# Editing a minibinder against a SnoaL-like protein

The target, a bacterial SnoaL-like domain-containing protein: MNTTTRTEMPTPVARYFTGMNALDGDAMAAAFAEDGMVNDIRREFLGRDAIRRWAEEESVAAKVVVTRFVQARAHHGDWIADVEVDGEYDKTGLPDPLVLTFYFSLDGDEVSRLIIIGNRPDEPES

The starting design, a 66-residue helical minibinder: NRKDFRFKAGARALKESAKSKSLQEMAEKMLRSIFDEEALKEGIEFFRERGEKEAAEKFERLLEKA

The site combined a strand running through target V65 to A72 with a helical patch from target A14 to A22. The binder's helix 1 followed the strand, while its helix 2 lay across target F69 and reached the patch. All structures and outcomes here were computed, and none was measured at the bench.

## Helix 1 and its neighbors along the strand

The first variant, E16->K/L23->K, underperformed the starting design in silico by a wide margin. Binder E16 had rested against target R68, and binder L23 against target F69, V70 and Q71. With the lysines, no reliable binding mode emerged. Plausibly, one put positive charge beside an arginine while the other spoiled a hydrophobic contact.

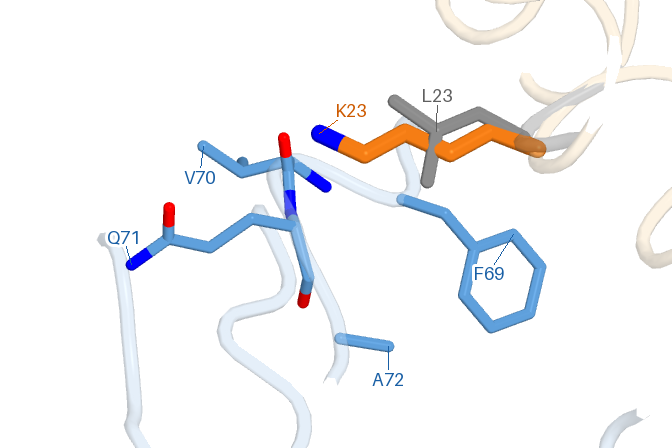
Binder L23->K, overlaid on the earlier pose near target F69, V70 and Q71, with the old side chain gray, the new one orange and target residues blue. Dashes in these pictures mark polar contacts in a single prediction; the description keeps to bonds found in a majority of the models.

E16->N/S17->N/K29->E also underperformed badly. Binder N16 added a hydrogen bond to the backbone of target T67, and N17 kept serine's bond to the target F69 backbone while touching R68. However, E29 lost lysine's hold on target M9 and A14, and binder A13 and L23 slipped off target T67 and V70, respectively. Those losses may have outweighed the new bond.

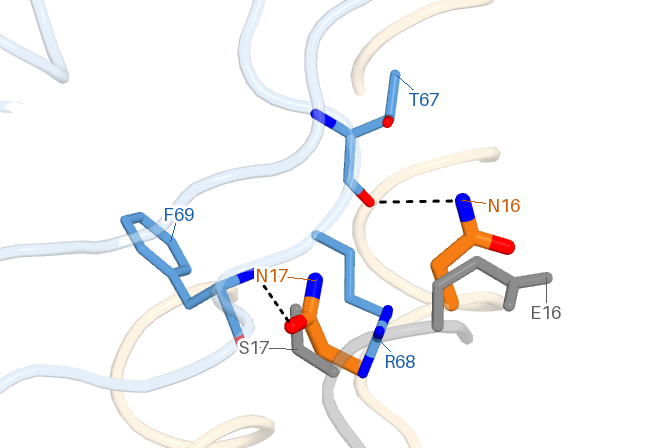
Binder S17->N and E16->N beside target T67, R68 and F69.

E16->N/S33->G fell far short as well. Binder E16 had touched target R68 and binder S33 target T18, but this variant could not be placed with confidence. Glycine can weaken a helix, though nothing singled it out as the cause.

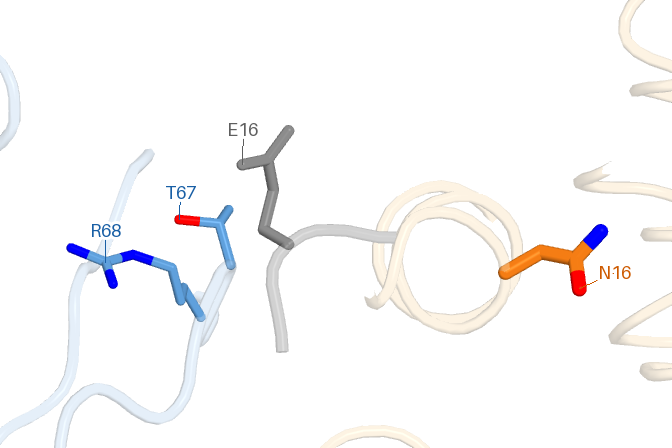
Binder E16->N, overlaid on the earlier pose near target T67 and R68.

With E16->N/S22->N/A39->Q, performance in silico was about level, and the starting design stayed. Binder N16 again bonded to the target T67 backbone and lay against R68. Binder position 22 only grazed the target before and after, and 39 had no lasting contact. Asparagine at 16 thus seemed tolerable, without an evident benefit here.

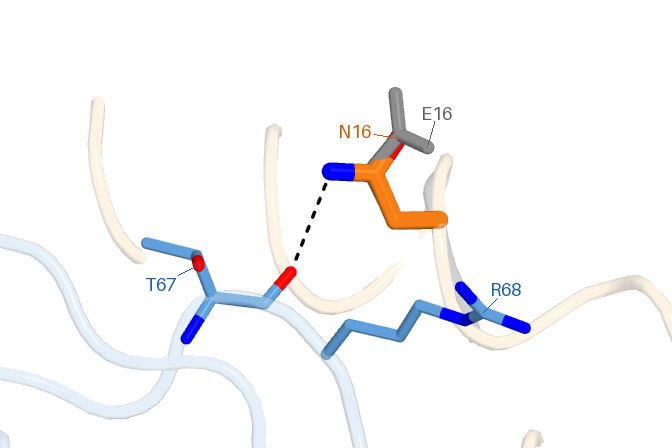
Binder E16->N next to target T67 and R68.

R6->L/A13->Q underperformed heavily. Binder R6 had leaned on target A22 and L23, and binder A13 on target T67; afterward, the predicted placement was uncertain. Glutamine may have needed more room than the strand allowed, or the long arginine may have been missed.

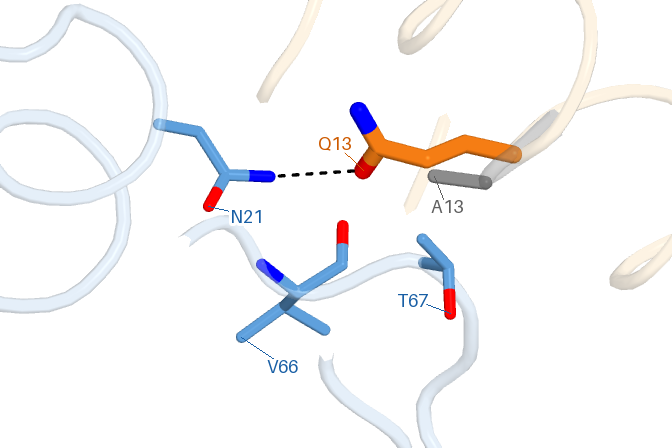
Binder A13->Q among target N21, V66 and T67.

A9->I/R12->K/S17->D likewise did far worse, yielding no dependable pose. It altered binder A9 against target V65, the salt bridge from binder R12 to target D86, and the bond from binder S17 to the target F69 backbone. Isoleucine is bulkier than alanine, lysine offers fewer hydrogen bonds than arginine, and aspartate lacks serine's donor hydroxyl, so any could have contributed.

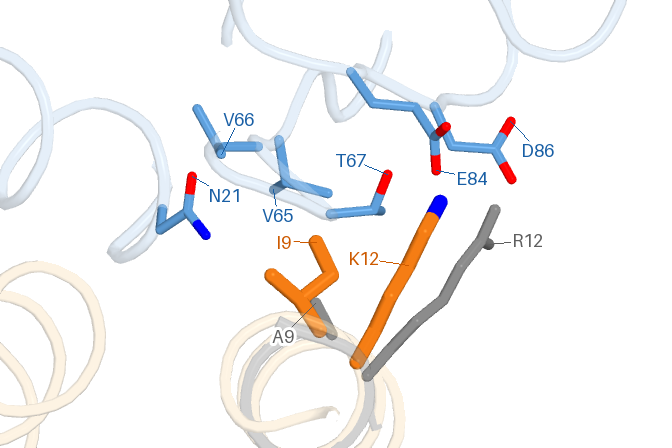
Binder R12->K and A9->I, overlaid on the earlier pose near target V65, T67 and D86.

For A13->Y/I34->G, the result was another severe underperformance, with no convincing complex. A large ring replaced binder A13 at target T67, while glycine removed the side chain that had covered target T18, N21 and A22. The pair probably crowded one spot and emptied another.

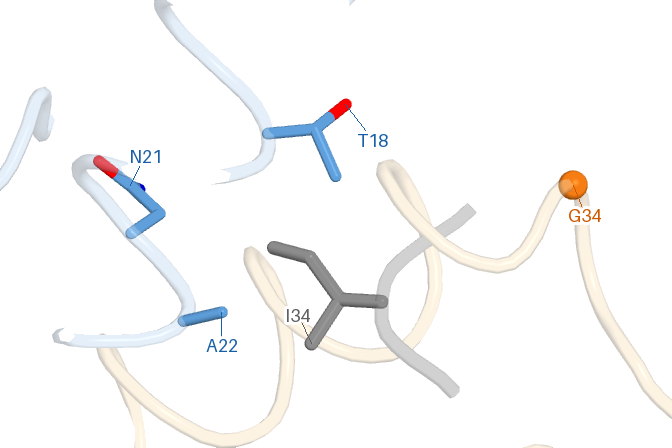
Binder I34->G, overlaid on the earlier pose near target T18, N21 and A22.

## Helix 2, target F69 and the helical patch

S20->Q/K29->W/S33->T underperformed the starting design in silico. Binder W29 touched target R6 and A14 but gave up lysine's bond to the target M9 backbone. Binder T33 stayed on target T18, and position 20 remained out of contact. Binder A13 and A18 gained backbone bonds to the strand, yet binder L23 left target V70 and binder M26 left target A72, suggesting a costly shift in packing.

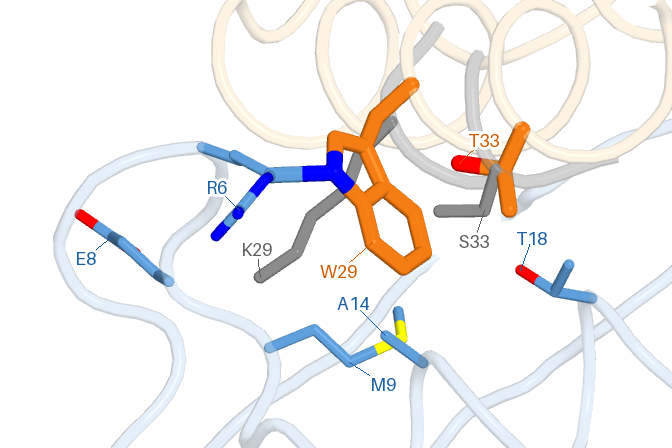
Binder K29->W and S33->T near target R6, M9, A14 and T18.

A much larger drop came with L23->F/M30->I, whose position on the target was unresolved. Binder L23 and M30 had both touched target F69, with M30 also reaching F17 and N21. The replacements were still hydrophobic, so shape was the likelier problem: a rigid ring and a branched side chain may not fit where leucine and flexible methionine did.

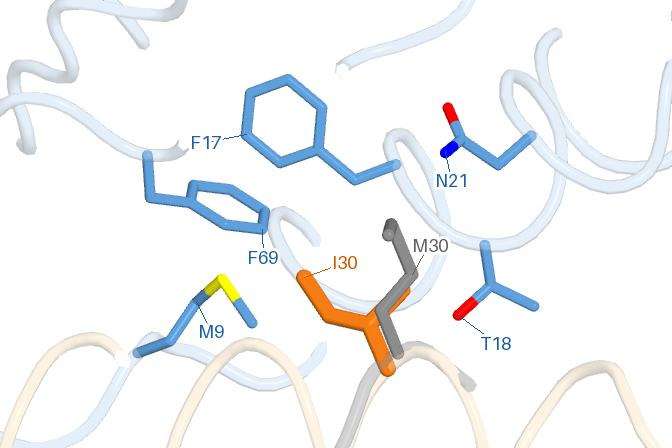
Binder M30->I, overlaid on the earlier pose near target F17, N21 and F69.

A13->M/M30->F underperformed sharply too. Both side chains touched more of the target, binder M13 adding V66 and F69, and binder F30 adding T18. Meanwhile, binder S17, L23 and A27 all lost their contacts with target F69. The extra bulk apparently displaced existing interactions.

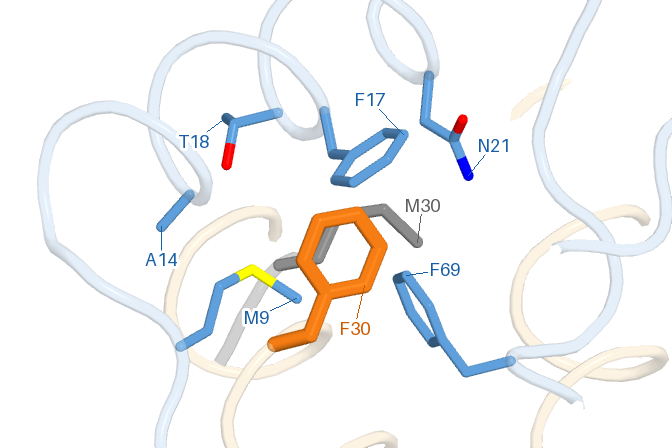
Binder M30->F among target F17, T18, N21 and F69.

A13->K/M26->A/A27->T landed far below the starting design and had no trustworthy pose. Binder M26 had spanned target M9, F69, A72 and W79, a largely hydrophobic cluster that alanine could hardly fill. The other substitutions enlarged binder alanines facing target T67 and F69, so the blame could not be assigned to one position.

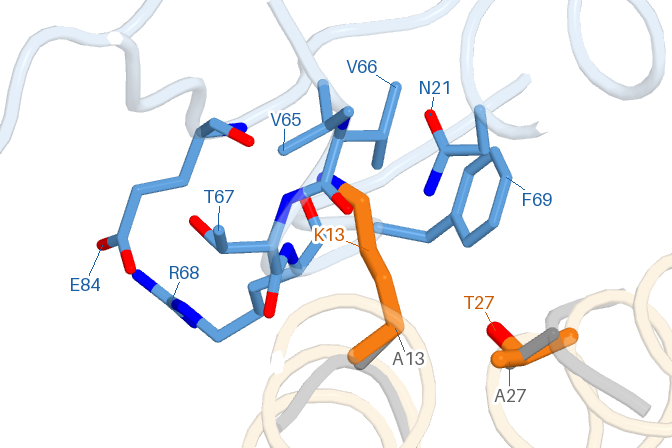
Binder A13->K and A27->T, overlaid on the earlier pose near target T67, R68 and F69.

K29->E/S33->G outperformed the starting design in silico and became the best design so far. Binder E29 lay against target M9 and A14, without lysine's backbone bond. Binder G33 only brushed target T18, and binder A13 lost target T67, but the backbone of binder M30 gained a hydrogen bond to T18. Removing the serine side chain may have let helix 2 settle closer. Both substitutions had appeared in poor variants, so their value seemed to depend on context.

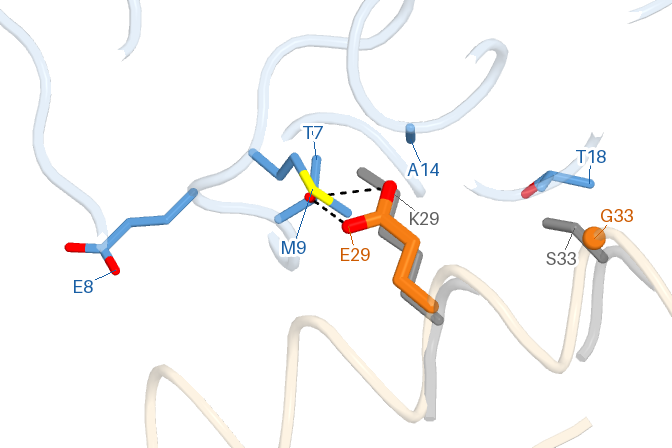
Binder K29->E and S33->G near target M9, A14 and T18.

## Around the loop between helices 1 and 2

Added to that design, E16->N/Q24->L/E52->D outperformed it and was carried forward. Binder N16 bonded to the target T67 backbone while staying against R68, and binder A13 regained T67. An amide suits the exposed edge of a strand because it can both donate and accept hydrogen bonds. Still, N16 had brought no gain earlier, and binder L24 and D52, though out of steady contact, may have helped through the fold.

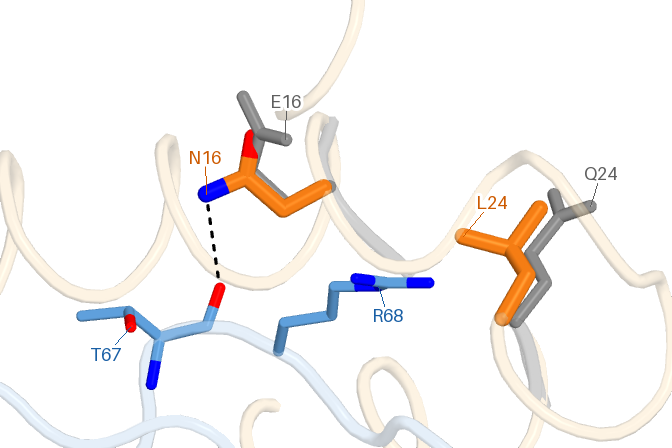
Binder E16->N and Q24->L, with target T67 and R68.

A9->L/K19->E greatly underperformed the new best design so far. Binder K19 had sat near the like charge of target R68, making glutamate look attractive, but no clear binding mode remained. Leucine may have been too large for binder A9's place against target V65, consistent with the earlier isoleucine variant.

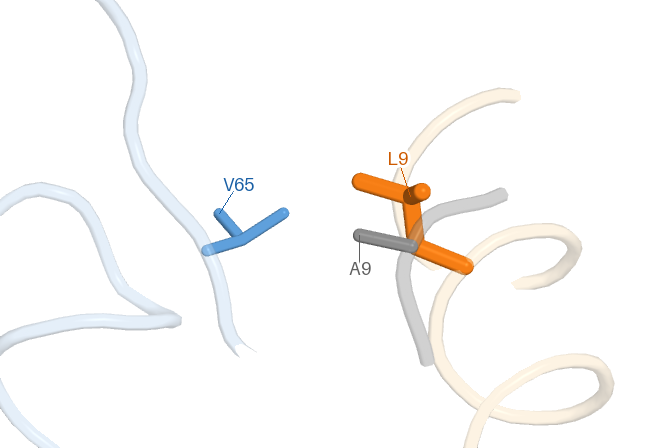
Binder A9->L beside target V65.

S17->N/K21->E lost considerable ground in silico. Binder N17 kept the bond to the target F69 backbone and added contact with R68, while position 21 stayed clear of the target. Binder A13 came off target T67 and binder L23 off target Q71. A new bond from binder R6 to the target A22 backbone apparently did not compensate.

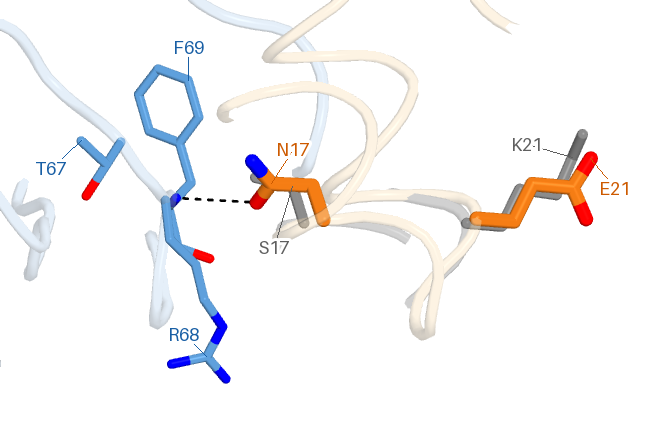
Binder S17->N and K21->E, with target T67, R68 and F69.

N1->S/S17->N/S22->N underperformed the best design so far. Binder position 1 made no steady contact, and 22 still only skimmed the target's N-terminal stretch. Binder N17 again pressed on target R68, and the same contacts with target T67 and Q71 disappeared, hinting that asparagine nudged the binder out of place.

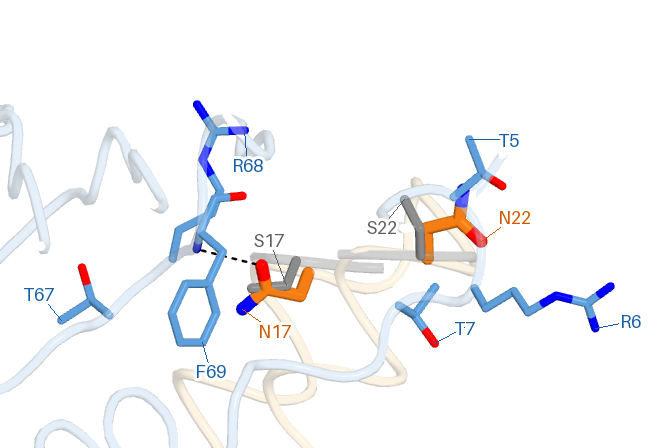
Binder S17->N and S22->N, with target T5 to T7 and T67 to F69.

The deficit was large for S17->N/S22->N/K53->E. Binder N17 and N22 behaved much as before, with the same losses along the strand. Binder position 53, in helix 4, had no stable target contact as either residue, so the contacts did not explain the steeper fall.

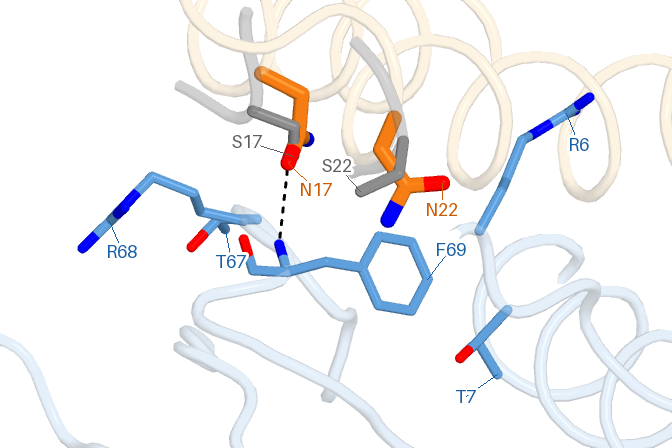
Binder S17->N and S22->N near target R6, T7, R68 and F69.

S17->N/K53->E underperformed too, though less severely. Binder N17 again touched target R68 and bonded to F69, with E53 off the interface. Binder L23 retained target Q71 this time, but binder A9 and A13 lost target V65 and T67.

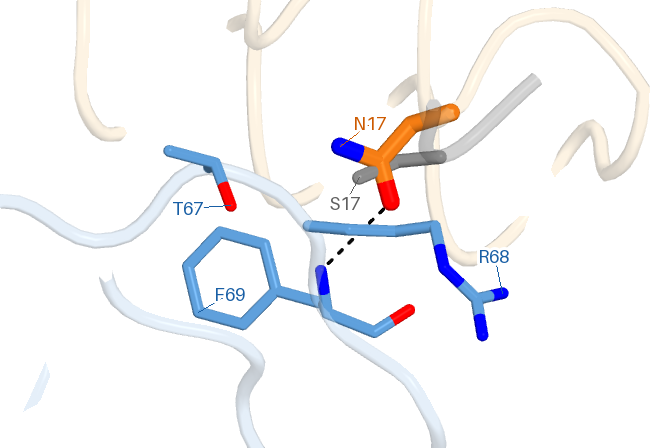
Binder S17->N against target T67, R68 and F69.

S17->N/S22->N also trailed the best design so far in silico. Binder N22 barely reached target T7, N17 added its contact with target R68, and binder A13 and L23 again lost target T67 and Q71. Asparagine at 17 was never tested alone, but every variant carrying it underperformed and lacked the A13 contact, making it the likely common cause.

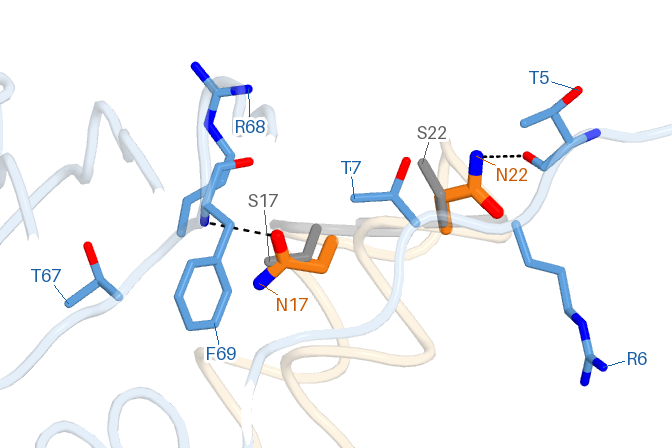
Binder S17->N and S22->N, with target T7, T67, R68 and F69.

## The interface as a whole

The best design overall carried E16->N/Q24->L/K29->E/S33->G/E52->D. It far outperformed the starting design in silico, and its interface was predicted with confidence.

Its sequence: NRKDFRFKAGARALKNSAKSKSLLEMAEEMLRGIFDEEALKEGIEFFRERGDKEAAEKFERLLEKA

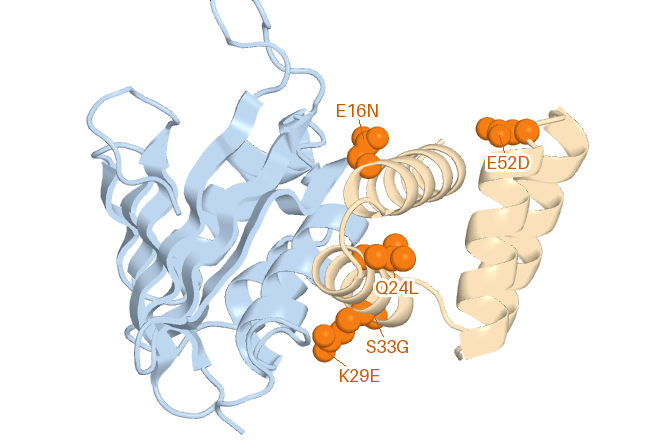
The final complex, with the target pale blue, the binder pale orange and side chains that differ from the start as orange spheres.

Along the target's strand, the predictions favor small residues and backbone hydrogen bonds: alanines at binder 9 and 13 against target V65 and T67, asparagine at 16 for the T67 backbone, and serine at 17 for the F69 backbone. Binder R12 supplies a salt bridge to target D86, and binder F5 covers target L23, K63 and V65.

Around target F69 and the helical patch, they favor closely fitted hydrophobic side chains at binder L23, M26, A27, M30 and I34, with glutamate at 29 and glycine at 33 as a pair.

Because substitutions always came in groups, the warnings are inferences. The predictions argue against bulk at binder 9 and 13, asparagine or aspartate at 17, charge at 23, reshaping 23 or 30, and trimming 26 or 34. Added contacts generally did not pay when they cost the binder its existing fit along the strand.